# Nanobody swaps against a Roadblock/LAMTOR2 domain

An aspartate, set between a glycine and a proline in an acidic loop, marks the binding site on the target, a Roadblock/LAMTOR2 domain-containing protein from Acidobacteriota. All structures and outcomes here are a model's predictions, and none was measured in an experiment.

Target sequence: MFQQILDQLIERVPEALAATFNDRDGDPICSRTIQVSNEGLQLLGAYQHVVKRHLQQAVEEFDRGEVKQVAFATDQHWILMMGAKEQCTLVLVMQREGLLGRARFYMEQAIGALNDEL

Starting nanobody: EVQLVESGGGLVKPGGSLRLSCAASGFTVSGYGMAWFRQAPGKEREFVSAIYRDGKAMYARSVKGRFTISRDNAKNSLYLQMNSLRAEDTAVYYCAARDLLTGSGFNPEDAYWGQGTLVTVSS

In silico complex, binder last:
């Protein structure tokens, strides 16, 4: 079930390179990649836990709510992160020329389906 | 050397129960997130359950209410109690541990896995 949800996400976002659904500690429950790319997998592993934690800490300091989504860019990639139930995180790595709005839309649909499988 | 050795698999009738064990050596199970995955013939390995350092557990929907993950820190072991078994639970079950020392994310291909234990649910 998790695998099908990630496959659909990647199909619907043409610029997607990799997606992972990680548990609260940042460990993969399920991962998918369009091509074998050490950079994409390393980015999924290296950023999702640390970036989410630091951003949530800053938002809590200002009493501004809870971080729901994060988007950041490197020279070659967009990395999108969204929270799910049980402190799980959906992460998508995509090429810079991709449409963020489309990616966010399909990630939100995937989050709904992933939450139903938790 | 890190090792995970699964045991407790076997043949069981639908509705039956089994308890899987995973003996760990080379690290302390309480210091890491631990998980069970399974792989049915001709299918990809899939998530079953995880247990965290604080003792909280997470389950795939397909096994929630039927399977219980636990660990025994004194025996340095992870367990999966499987009740109300169904034919679709037939698979090789793998114990998995995370490498928390790197500070970077985990490549699923680099996870520490046991060799697996076969569970067959058949009439």
């Amino acid at each position: 079930m998790f695998q099908q949800i990630l496959d659909q996400l990647i199909e619907r976002v043409p610029e997607a390179l990799a997606a992972t659904f990680n548990d609260r500690d940042g460990d993969p429950i399920c991962s998918r990649t369009i091509q074998v790319s050490n950079e994409g997998l390393q980015l999924l592993g290296a950023y999702q836990h640390v970036v989410k934690r630091h951003l949530q800490q800053a938002v809590e300091e200002f009493d501004r709510g809870e971080v729901k989504q994060v988007a950041f860019a490197t020279d070659q990639h967009w990395i999108l992160m969204m929270g799910a139930k049980e402190q799980c995180t959906l992460v998508l790595v995509m090429q810079r020329e991709g449409l963020l709005g489309r990616a966010r839309f399909y990630m939100e649909q995937a989050i709904g389906a992933l939450n139903d499988e938790l | 050397e890190v090792q995970l050795v699964e045991s407790g698999g076997g043949l069981v009738k639908p509705g039956g129960s089994l308890r899987l064990s995973c003996a760990a050596s080379g690290f302390t199970v309480s210091g890491y997130g631990m998980a069970w995955f399974r792989q049915a013939p001709g299918k990809e390995r899939e998530f079953v359950s995880a247990i965290y350092r604080d003792g909280k557990a997470m389950y795939a929907r397909s096994v929630k209410g039927r399977f219980t993950i636990s660990r025994d820190n004194a025996k340095n072991s992870l367990y999966l109690q499987m009740n109300s078994l169904r034919a679709e639970d037939t698979a090789v079950y793998y114990c998995a541990a995370r490498d928390l020392l790197t500070g970077s994310g985990f490549n699923p291909e680099d996870a520490y896995w046991g060799q697996g234990t076969l569970v067959t649910v058949s009439s």

Residues are numbered sequentially along each chain, not by an antibody scheme. At the start, the binder's third variable loop, CDR3, sets Arg98 against that aspartate, target Asp27. In CDR2, Tyr52 lies along target Asp23, Arg24 and Asp25, Asp54 forms a salt bridge with target Arg24, and Met58 rests on target Ile29 and Cys88. Framework residues extend the interface.

## Trial 1: Phe106Gln

Q: What happens when an aromatic ring in CDR3 becomes a polar amide?

A: Predicted binding is greatly improved, and the swap is carried forward. Phe106 lies against target Pro28, whereas Gln106 has no lasting partner and the binder shifts. Losing a contact does not itself explain the gain, though the ring may have held the binder in a poorer orientation.

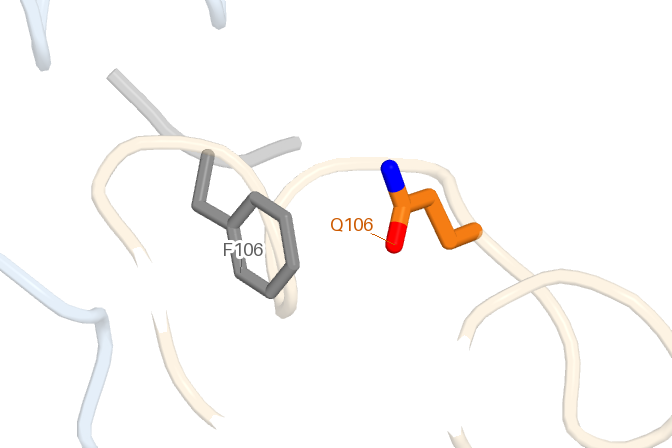
Phe106Gln, with the old binder laid onto the new pose: the old side chain is gray, the new one orange, and target residues, blue in other close-ups, are too distant to draw. Here and below, any dashes link polar atoms that lie close in one sampled model; the discussion ignores those that don't recur across predictions.

## Trial 2: Leu100Trp and Leu101Gln

Q: How does the design fare with tryptophan and glutamine replacing neighboring CDR3 leucines?

A: It ranks far worse than the best design so far, and both swaps are dropped. Trp100 reaches target Asp25, where Leu100 had no stable contact, but Gln101 gives up the leucine's packing against target Gln42, and the pose moves. Added bulk, lost nonpolar surface or both could be responsible.

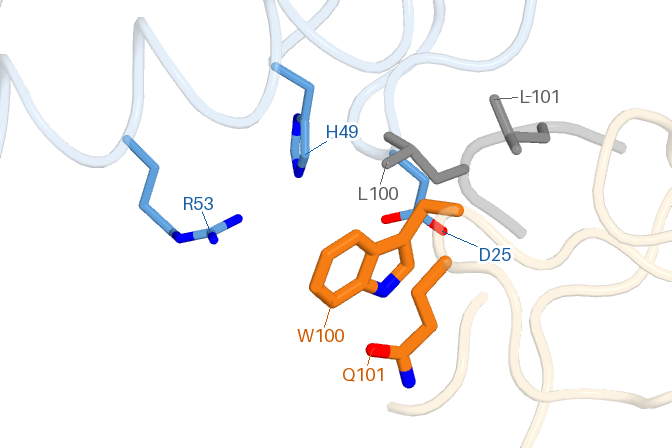
Leu100Trp and Leu101Gln near target Asp25, His49 and Arg53, with the old binder laid onto the new pose.

## Trial 3: Arg98Lys

Q: What follows from exchanging one positive side chain for another in CDR3?

A: The calculation disfavors lysine, so arginine stays. Both rest against target Asp27, and lysine adds salt bridges to target Asp23, Asp25 and Asp27. However, arginine's hydrogen bond to the backbone of target Pro28 disappears, as does the one from binder Tyr52 to target Asp23. Hydrogen-bond geometry seems to matter more here than charge pairing alone.

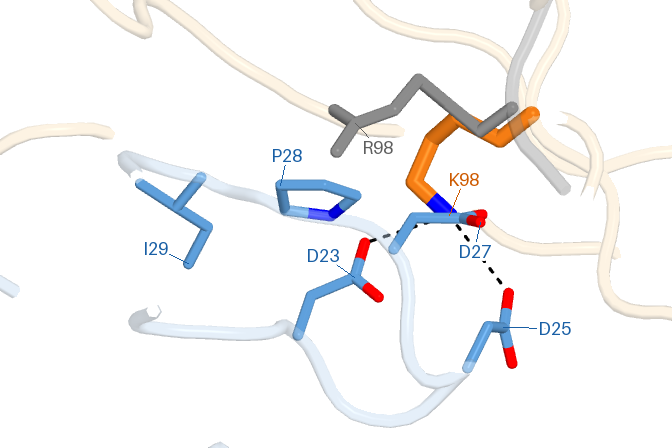
Arg98Lys beside target Asp23, Asp25, Asp27, Pro28 and Ile29.

## Trial 4: Leu100Ser and Asn107Phe

Q: What if one CDR3 position becomes small and polar while another becomes aromatic?

A: By the model, this variant is more likely to bind, and it becomes the best design so far. Neither old residue holds a steady contact. Ser100 now fits against target Gly26 and Asp27, with a backbone hydrogen bond to Asp27. Phe107 meets target Gln42 through packing and a backbone hydrogen bond. The swaps arrive together, so the credit belongs to the pair.

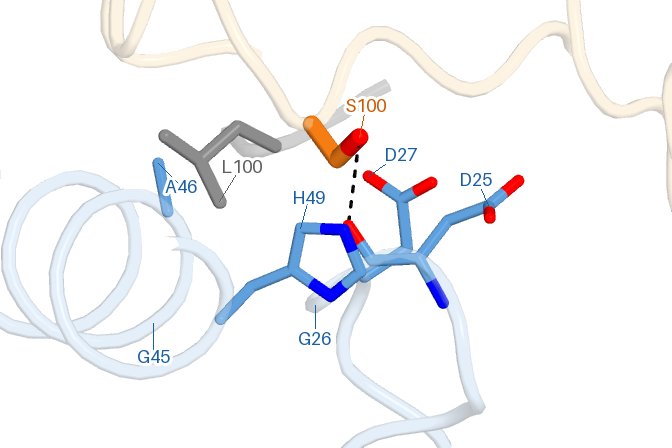
Leu100Ser among target Asp25, Gly26, Asp27, Ala46 and His49.

## Trial 5: Leu101Ile and Pro108Trp

Q: How does CDR3 respond to a leucine isomer and a tryptophan in place of proline?

A: Predicted binding is sharply reduced, and neither swap is kept. Beforehand, Leu101 contacts target His49 and Pro108 contacts target Asn38. Afterward, the model cannot place the binder reliably, so there are no new contacts to interpret. Altered branching or the large ring might disturb the loop.

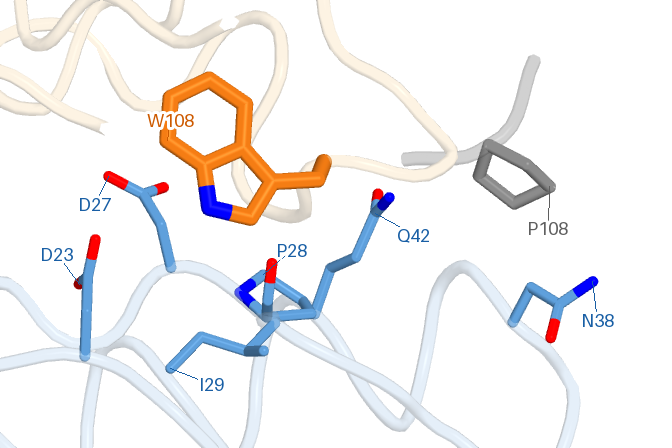
Pro108Trp, laid onto the earlier design's pose, near target Asp27, Pro28, Asn38 and Gln42.

## Trial 6: Phe107Leu

Q: What is the effect of a smaller, aliphatic side chain at binder position 107?

A: Leucine is predicted to be tolerated, with no clear gain, so Phe107 remains. The packing and backbone hydrogen bond with target Gln42 both vanish. That this costs so little suggests those contacts are dispensable.

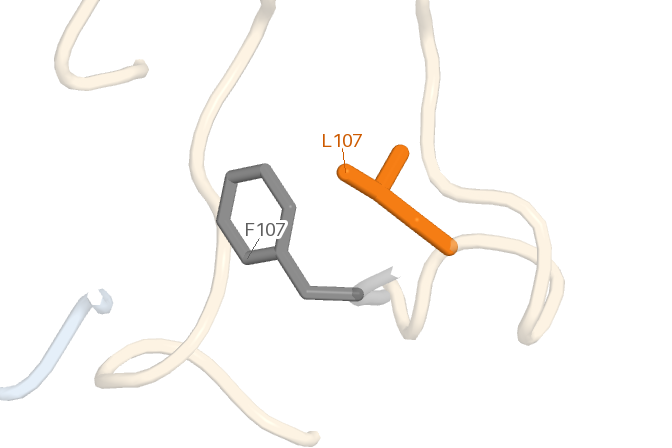
Phe107Leu, with the old binder laid onto the new pose and no target residue near enough to draw.

## Trial 7: Pro108Leu

Q: Where does the design rank when the CDR3 proline alone becomes leucine?

A: It ranks about level with the best design so far, which keeps its proline. Contact with target Asn38 gives way to a glancing touch on Gln42. Elsewhere, binder Arg98 gains a hydrogen bond to the backbone of target Asp27, and binder Leu101 meets target Ala46. Proline's rigidity appears unnecessary, and extra contacts need not raise the ranking.

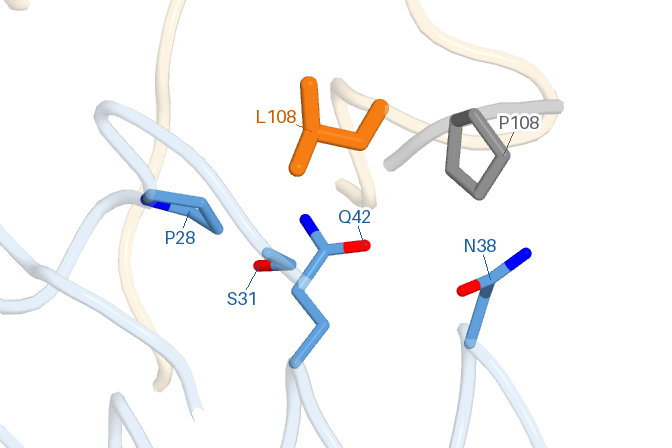
Pro108Leu with target Pro28, Ser31, Asn38 and Gln42.

## Trial 8: Gly105Gln and Phe107Thr

Q: What comes of placing two neutral polar side chains in this stretch of CDR3?

A: The pair is predicted to be damaging and is set aside. Gly105 grazes target Gln42 and Phe107 lies against it, while neither replacement keeps a stable contact. Leu107 loses the same contacts without penalty, so the cause may instead be lost glycine flexibility or threonine's polar, branched side chain.

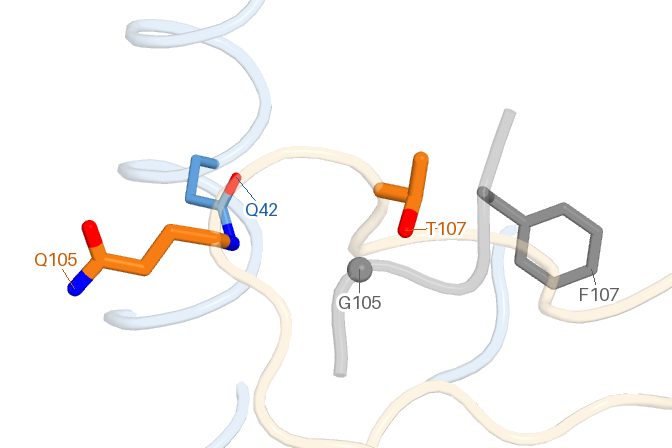
Gly105Gln and Phe107Thr near target Gln42, with the old binder laid onto the new pose.

## Trial 9: Arg98Lys

Q: How does lysine at binder position 98 fare now that Ser100 and Phe107 are present?

A: It ranks far worse, and arginine is retained. Lysine still touches target Asp27 but lacks the bond to the Pro28 backbone, and this time forms no salt bridges. Binder Tyr52 also loses its hydrogen bond to target Asp23, and binder Ser100 its backbone bond to Asp27. Arginine may help hold its neighbors in position.

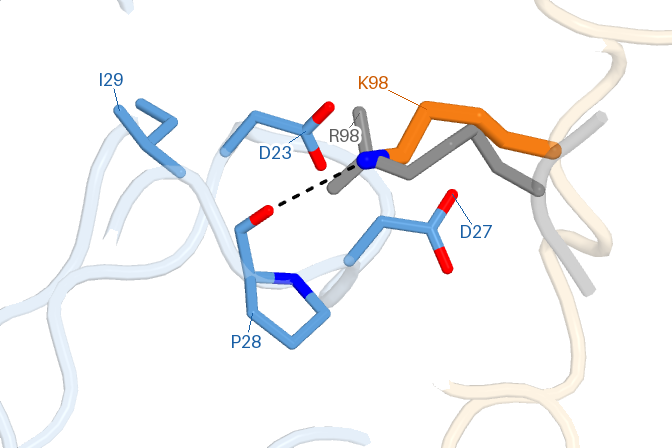
Arg98Lys beside target Asp23, Asp27, Pro28 and Ile29.

## Trial 10: Arg98His and Phe107Tyr

Q: What do histidine and tyrosine do at these CDR3 positions?

A: The model finds the variant much less likely to bind, and it is discarded. His98 stays against target Asp27 without bonding to the Pro28 backbone, and Tyr107 leaves target Gln42. The binder moves, and its Ser100 loses the backbone bond to Asp27. Histidine's shorter reach is a plausible cause, although tyrosine may contribute.

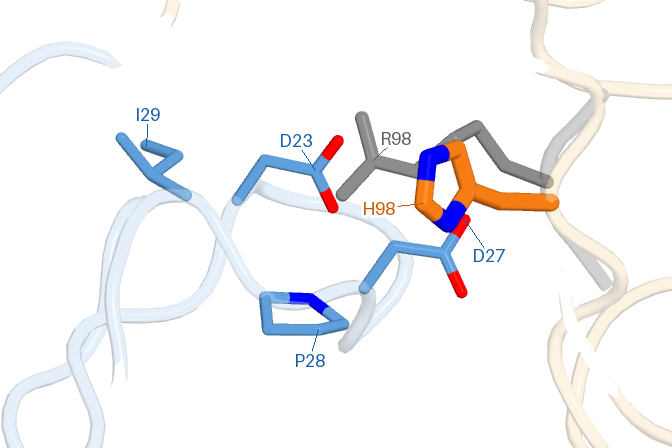
Arg98His with target Asp23, Asp27, Pro28 and Ile29.

## Trial 11: Gly105Asp

Q: What happens when this CDR3 glycine acquires an acidic side chain?

A: Predicted binding is reduced, so glycine stays. Only a faint touch on target Gln42 is lost, which hardly explains the result. Glycine can adopt backbone angles that strain other residues, and a need for that freedom would also fit the Gln105 variant.

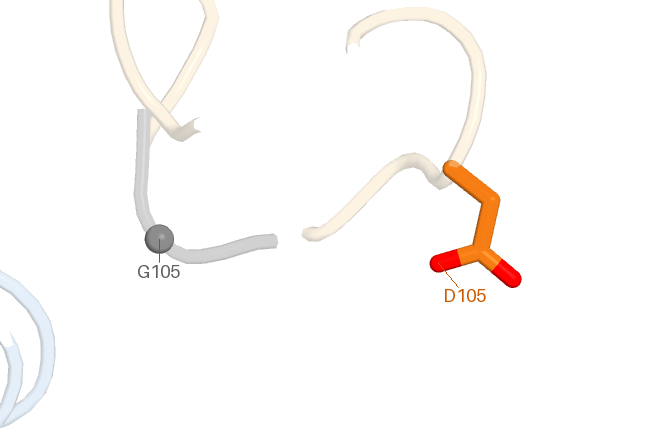
Gly105Asp, with the old binder laid onto the new pose and no target residue within drawing range.

## Trial 12: Gly103Glu

Q: How does glutamate compare with glycine at binder position 103, also in CDR3?

A: Predicted binding is essentially unchanged, and the swap is not adopted. Gly103 has no regular partner, and Glu103 only brushes target Arg53. The opposite charges form no salt bridge, which suggests a permissive position at the rim of the interface.

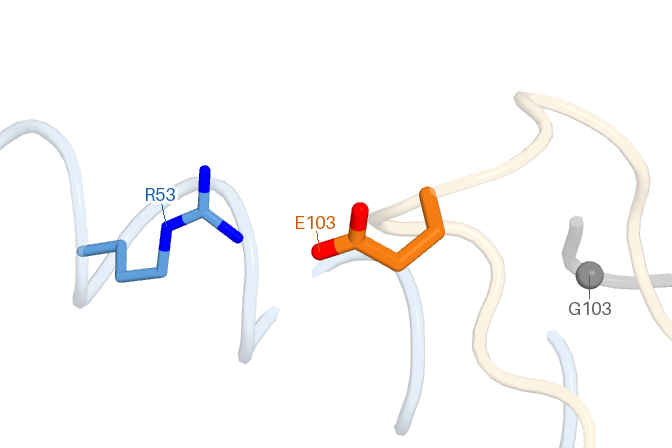
Gly103Glu near target Arg53, with the old binder laid onto the new pose.

## Trial 13: Ser100Thr

Q: What does an extra methyl group do at binder position 100?

A: The two designs rank about the same, and serine is kept. Threonine preserves the packing against target Gly26 and Asp27 and the backbone bond to Asp27. It adds another hydrogen bond to Asp27 and contact with target Ala46. Either small hydroxyl-bearing residue seems to fit.

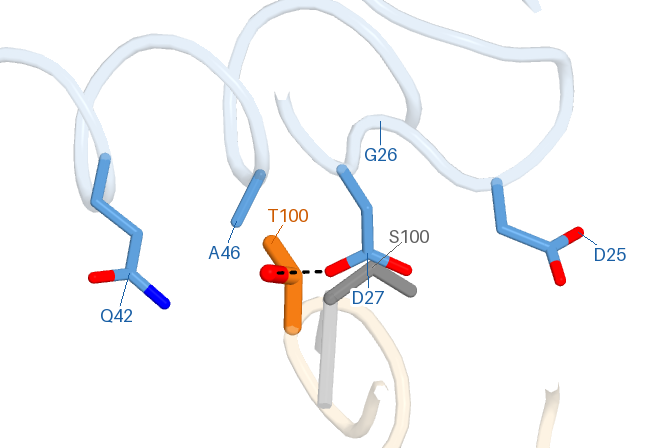
Ser100Thr among target Asp25, Gly26, Asp27, Gln42 and Ala46.

## Trial 14: Met58Tyr

Q: What results when the CDR2 methionine becomes tyrosine?

A: Tyrosine is strongly disfavored by the calculation and is not kept. Met58 nestles against target Ile29 and Cys88, both on strands, and the loop residue Glu86. With tyrosine, no dependable arrangement of the complex emerges. A rigid ring with a polar tip probably suits this patch less well than a flexible, nonpolar chain.

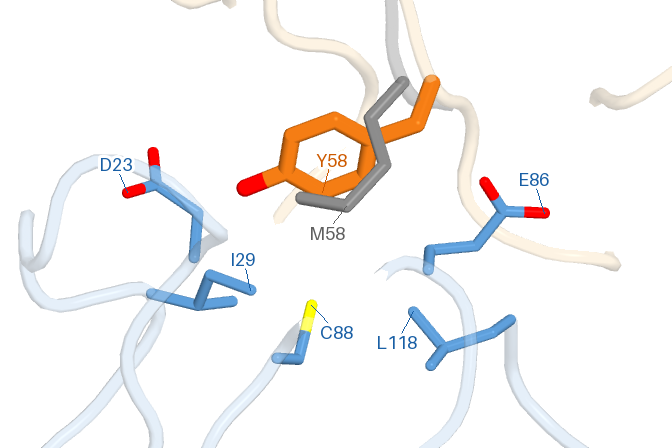
Met58Tyr with target Asp23, Ile29, Glu86, Cys88 and Leu118.

## Trial 15: Asp54Lys and Arg98Gln

Q: What if a charge is reversed in CDR2 and another is neutralized in CDR3?

A: The combination is predicted to be highly damaging, and both swaps are dropped. Asp54 had paired with target Arg24, and Arg98 with target Asp27 and Pro28. The variant's placement is too uncertain to assign contacts. Lysine could repel Arg24, and glutamine lacks arginine's reach and charge, but the effects cannot be separated.

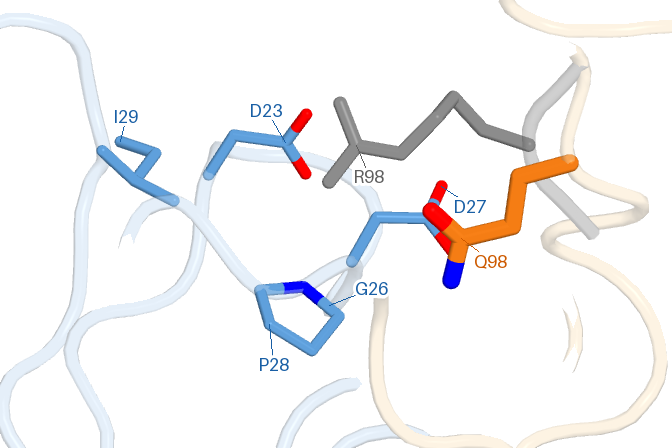
Arg98Gln, laid onto the earlier design's pose, near target Asp23, Gly26, Asp27, Pro28 and Ile29.

## Trial 16: Met58Phe and Asp99Arg

Q: How does phenylalanine in CDR2 fare together with a charge reversal in CDR3?

A: The variant ranks worse and is left behind. Phe58 keeps target Ile29 and reaches Asp23 but loses Glu86 and Cys88. Arg99 makes a backbone hydrogen bond to target Asp27, which Asp99 only skims. Binder Glu46 meets target Met1, and binder Tyr52 moves its hydrogen bond from target Asp23 to the Arg24 backbone. A poorly fitting ring would agree with the tyrosine result, though Arg99 may share the blame.

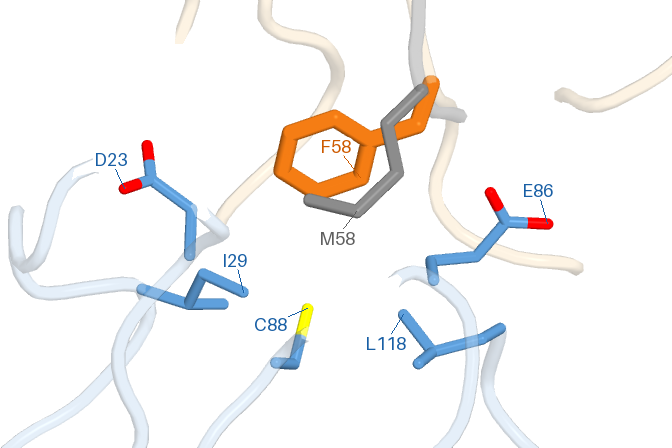
Met58Phe with target Asp23, Ile29, Glu86, Cys88 and Leu118.

## Trial 17: Met58Leu

Q: What does a branched aliphatic side chain do at binder position 58?

A: Leucine is predicted to be advantageous, making this the best design so far. It keeps methionine's contacts with target Ile29, Glu86 and Cys88 and adds the terminal Leu118. Binder Arg98 gains a bond to the backbone of target Asp27, and binder Tyr52 trades its bond with target Asp23 for one with the Arg24 backbone. Those changes also occur in variants that bring no gain, so snugger nonpolar packing is the likelier explanation.

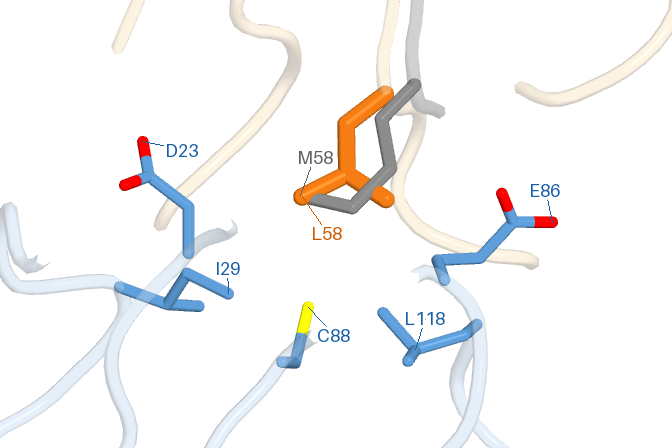
Met58Leu with target Asp23, Ile29, Glu86, Cys88 and Leu118.

## Trial 18: Tyr52Lys and Ser100Ala

Q: What follows when CDR2 gains a positive charge and CDR3 loses a hydroxyl?

A: Predicted binding is greatly reduced, and neither swap is carried forward. Lys52 forms salt bridges with target Asp23, Asp25 and Asp27 but gives up tyrosine's packing and hydrogen bond at Arg24. Ala100 loses serine's hydrogen bonds to target Asp27 and scarcely reaches it or Ala46.

The disturbance spreads. Binder Arg45, Leu58 and Arg98 lose their links to target Gln3, Cys88 and the Asp27 backbone, respectively, and binder Glu44 approaches the like-charged target Asp7. Either swap could be responsible, and the new salt bridges do not compensate.

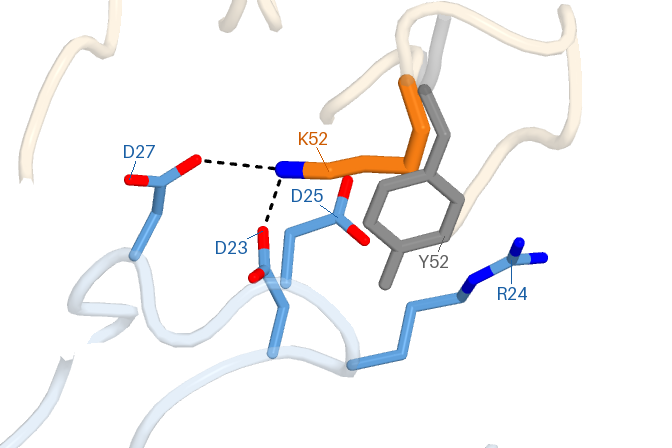
Tyr52Lys beside target Asp23, Arg24, Asp25 and Asp27.

## Met58Leu, Leu100Ser, Phe106Gln and Asn107Phe together

The best design overall is that of trial 17, which carries these four swaps. It ranks far better than the start, and its interface is predicted with confidence.

Final nanobody: EVQLVESGGGLVKPGGSLRLSCAASGFTVSGYGMAWFRQAPGKEREFVSAIYRDGKALYARSVKGRFTISRDNAKNSLYLQMNSLRAEDTAVYYCAARDSLTGSGQFPEDAYWGQGTLVTVSS

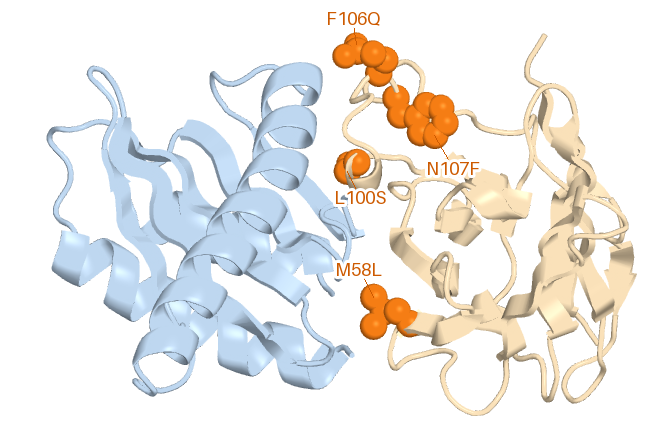
The whole final complex, with the target pale blue, the binder pale orange and the side chains that differ from the start as orange spheres.

## What this target wants from a binder

At the target's acidic loop, the predictions favor well-placed hydrogen bonds and close packing. They prefer arginine at binder position 98, bonding to the backbone of target Asp27 and Pro28, and accept serine or threonine at position 100. Binder Tyr52 and Asp54 engage target Arg24, and binder Leu101 lies against target Asp25 and His49. These seem worth keeping, although each is changed only alongside another swap.

At the patch around target Ile29 and Cys88, the calculation favors an aliphatic residue at binder position 58, with leucine ahead of methionine. The framework completes the modelled interface, untested by any swap: Phe47 rests on target Phe2 and Ile29, Glu44 pairs with target Arg32, Arg45 bonds to target Gln3, and Arg61 and Lys64 hold the target's C-terminal end.

Farther along CDR3, the model prefers glycine at 105 and glutamine over phenylalanine at 106. It accepts phenylalanine or leucine at 107 and tolerates Glu103 and Leu108. The predictions argue against aromatic rings at 58, against replacing Arg98 or Gly105, and against introducing lysine simply to match the acidic loop, since the lysine variants that gain salt bridges there still rank worse.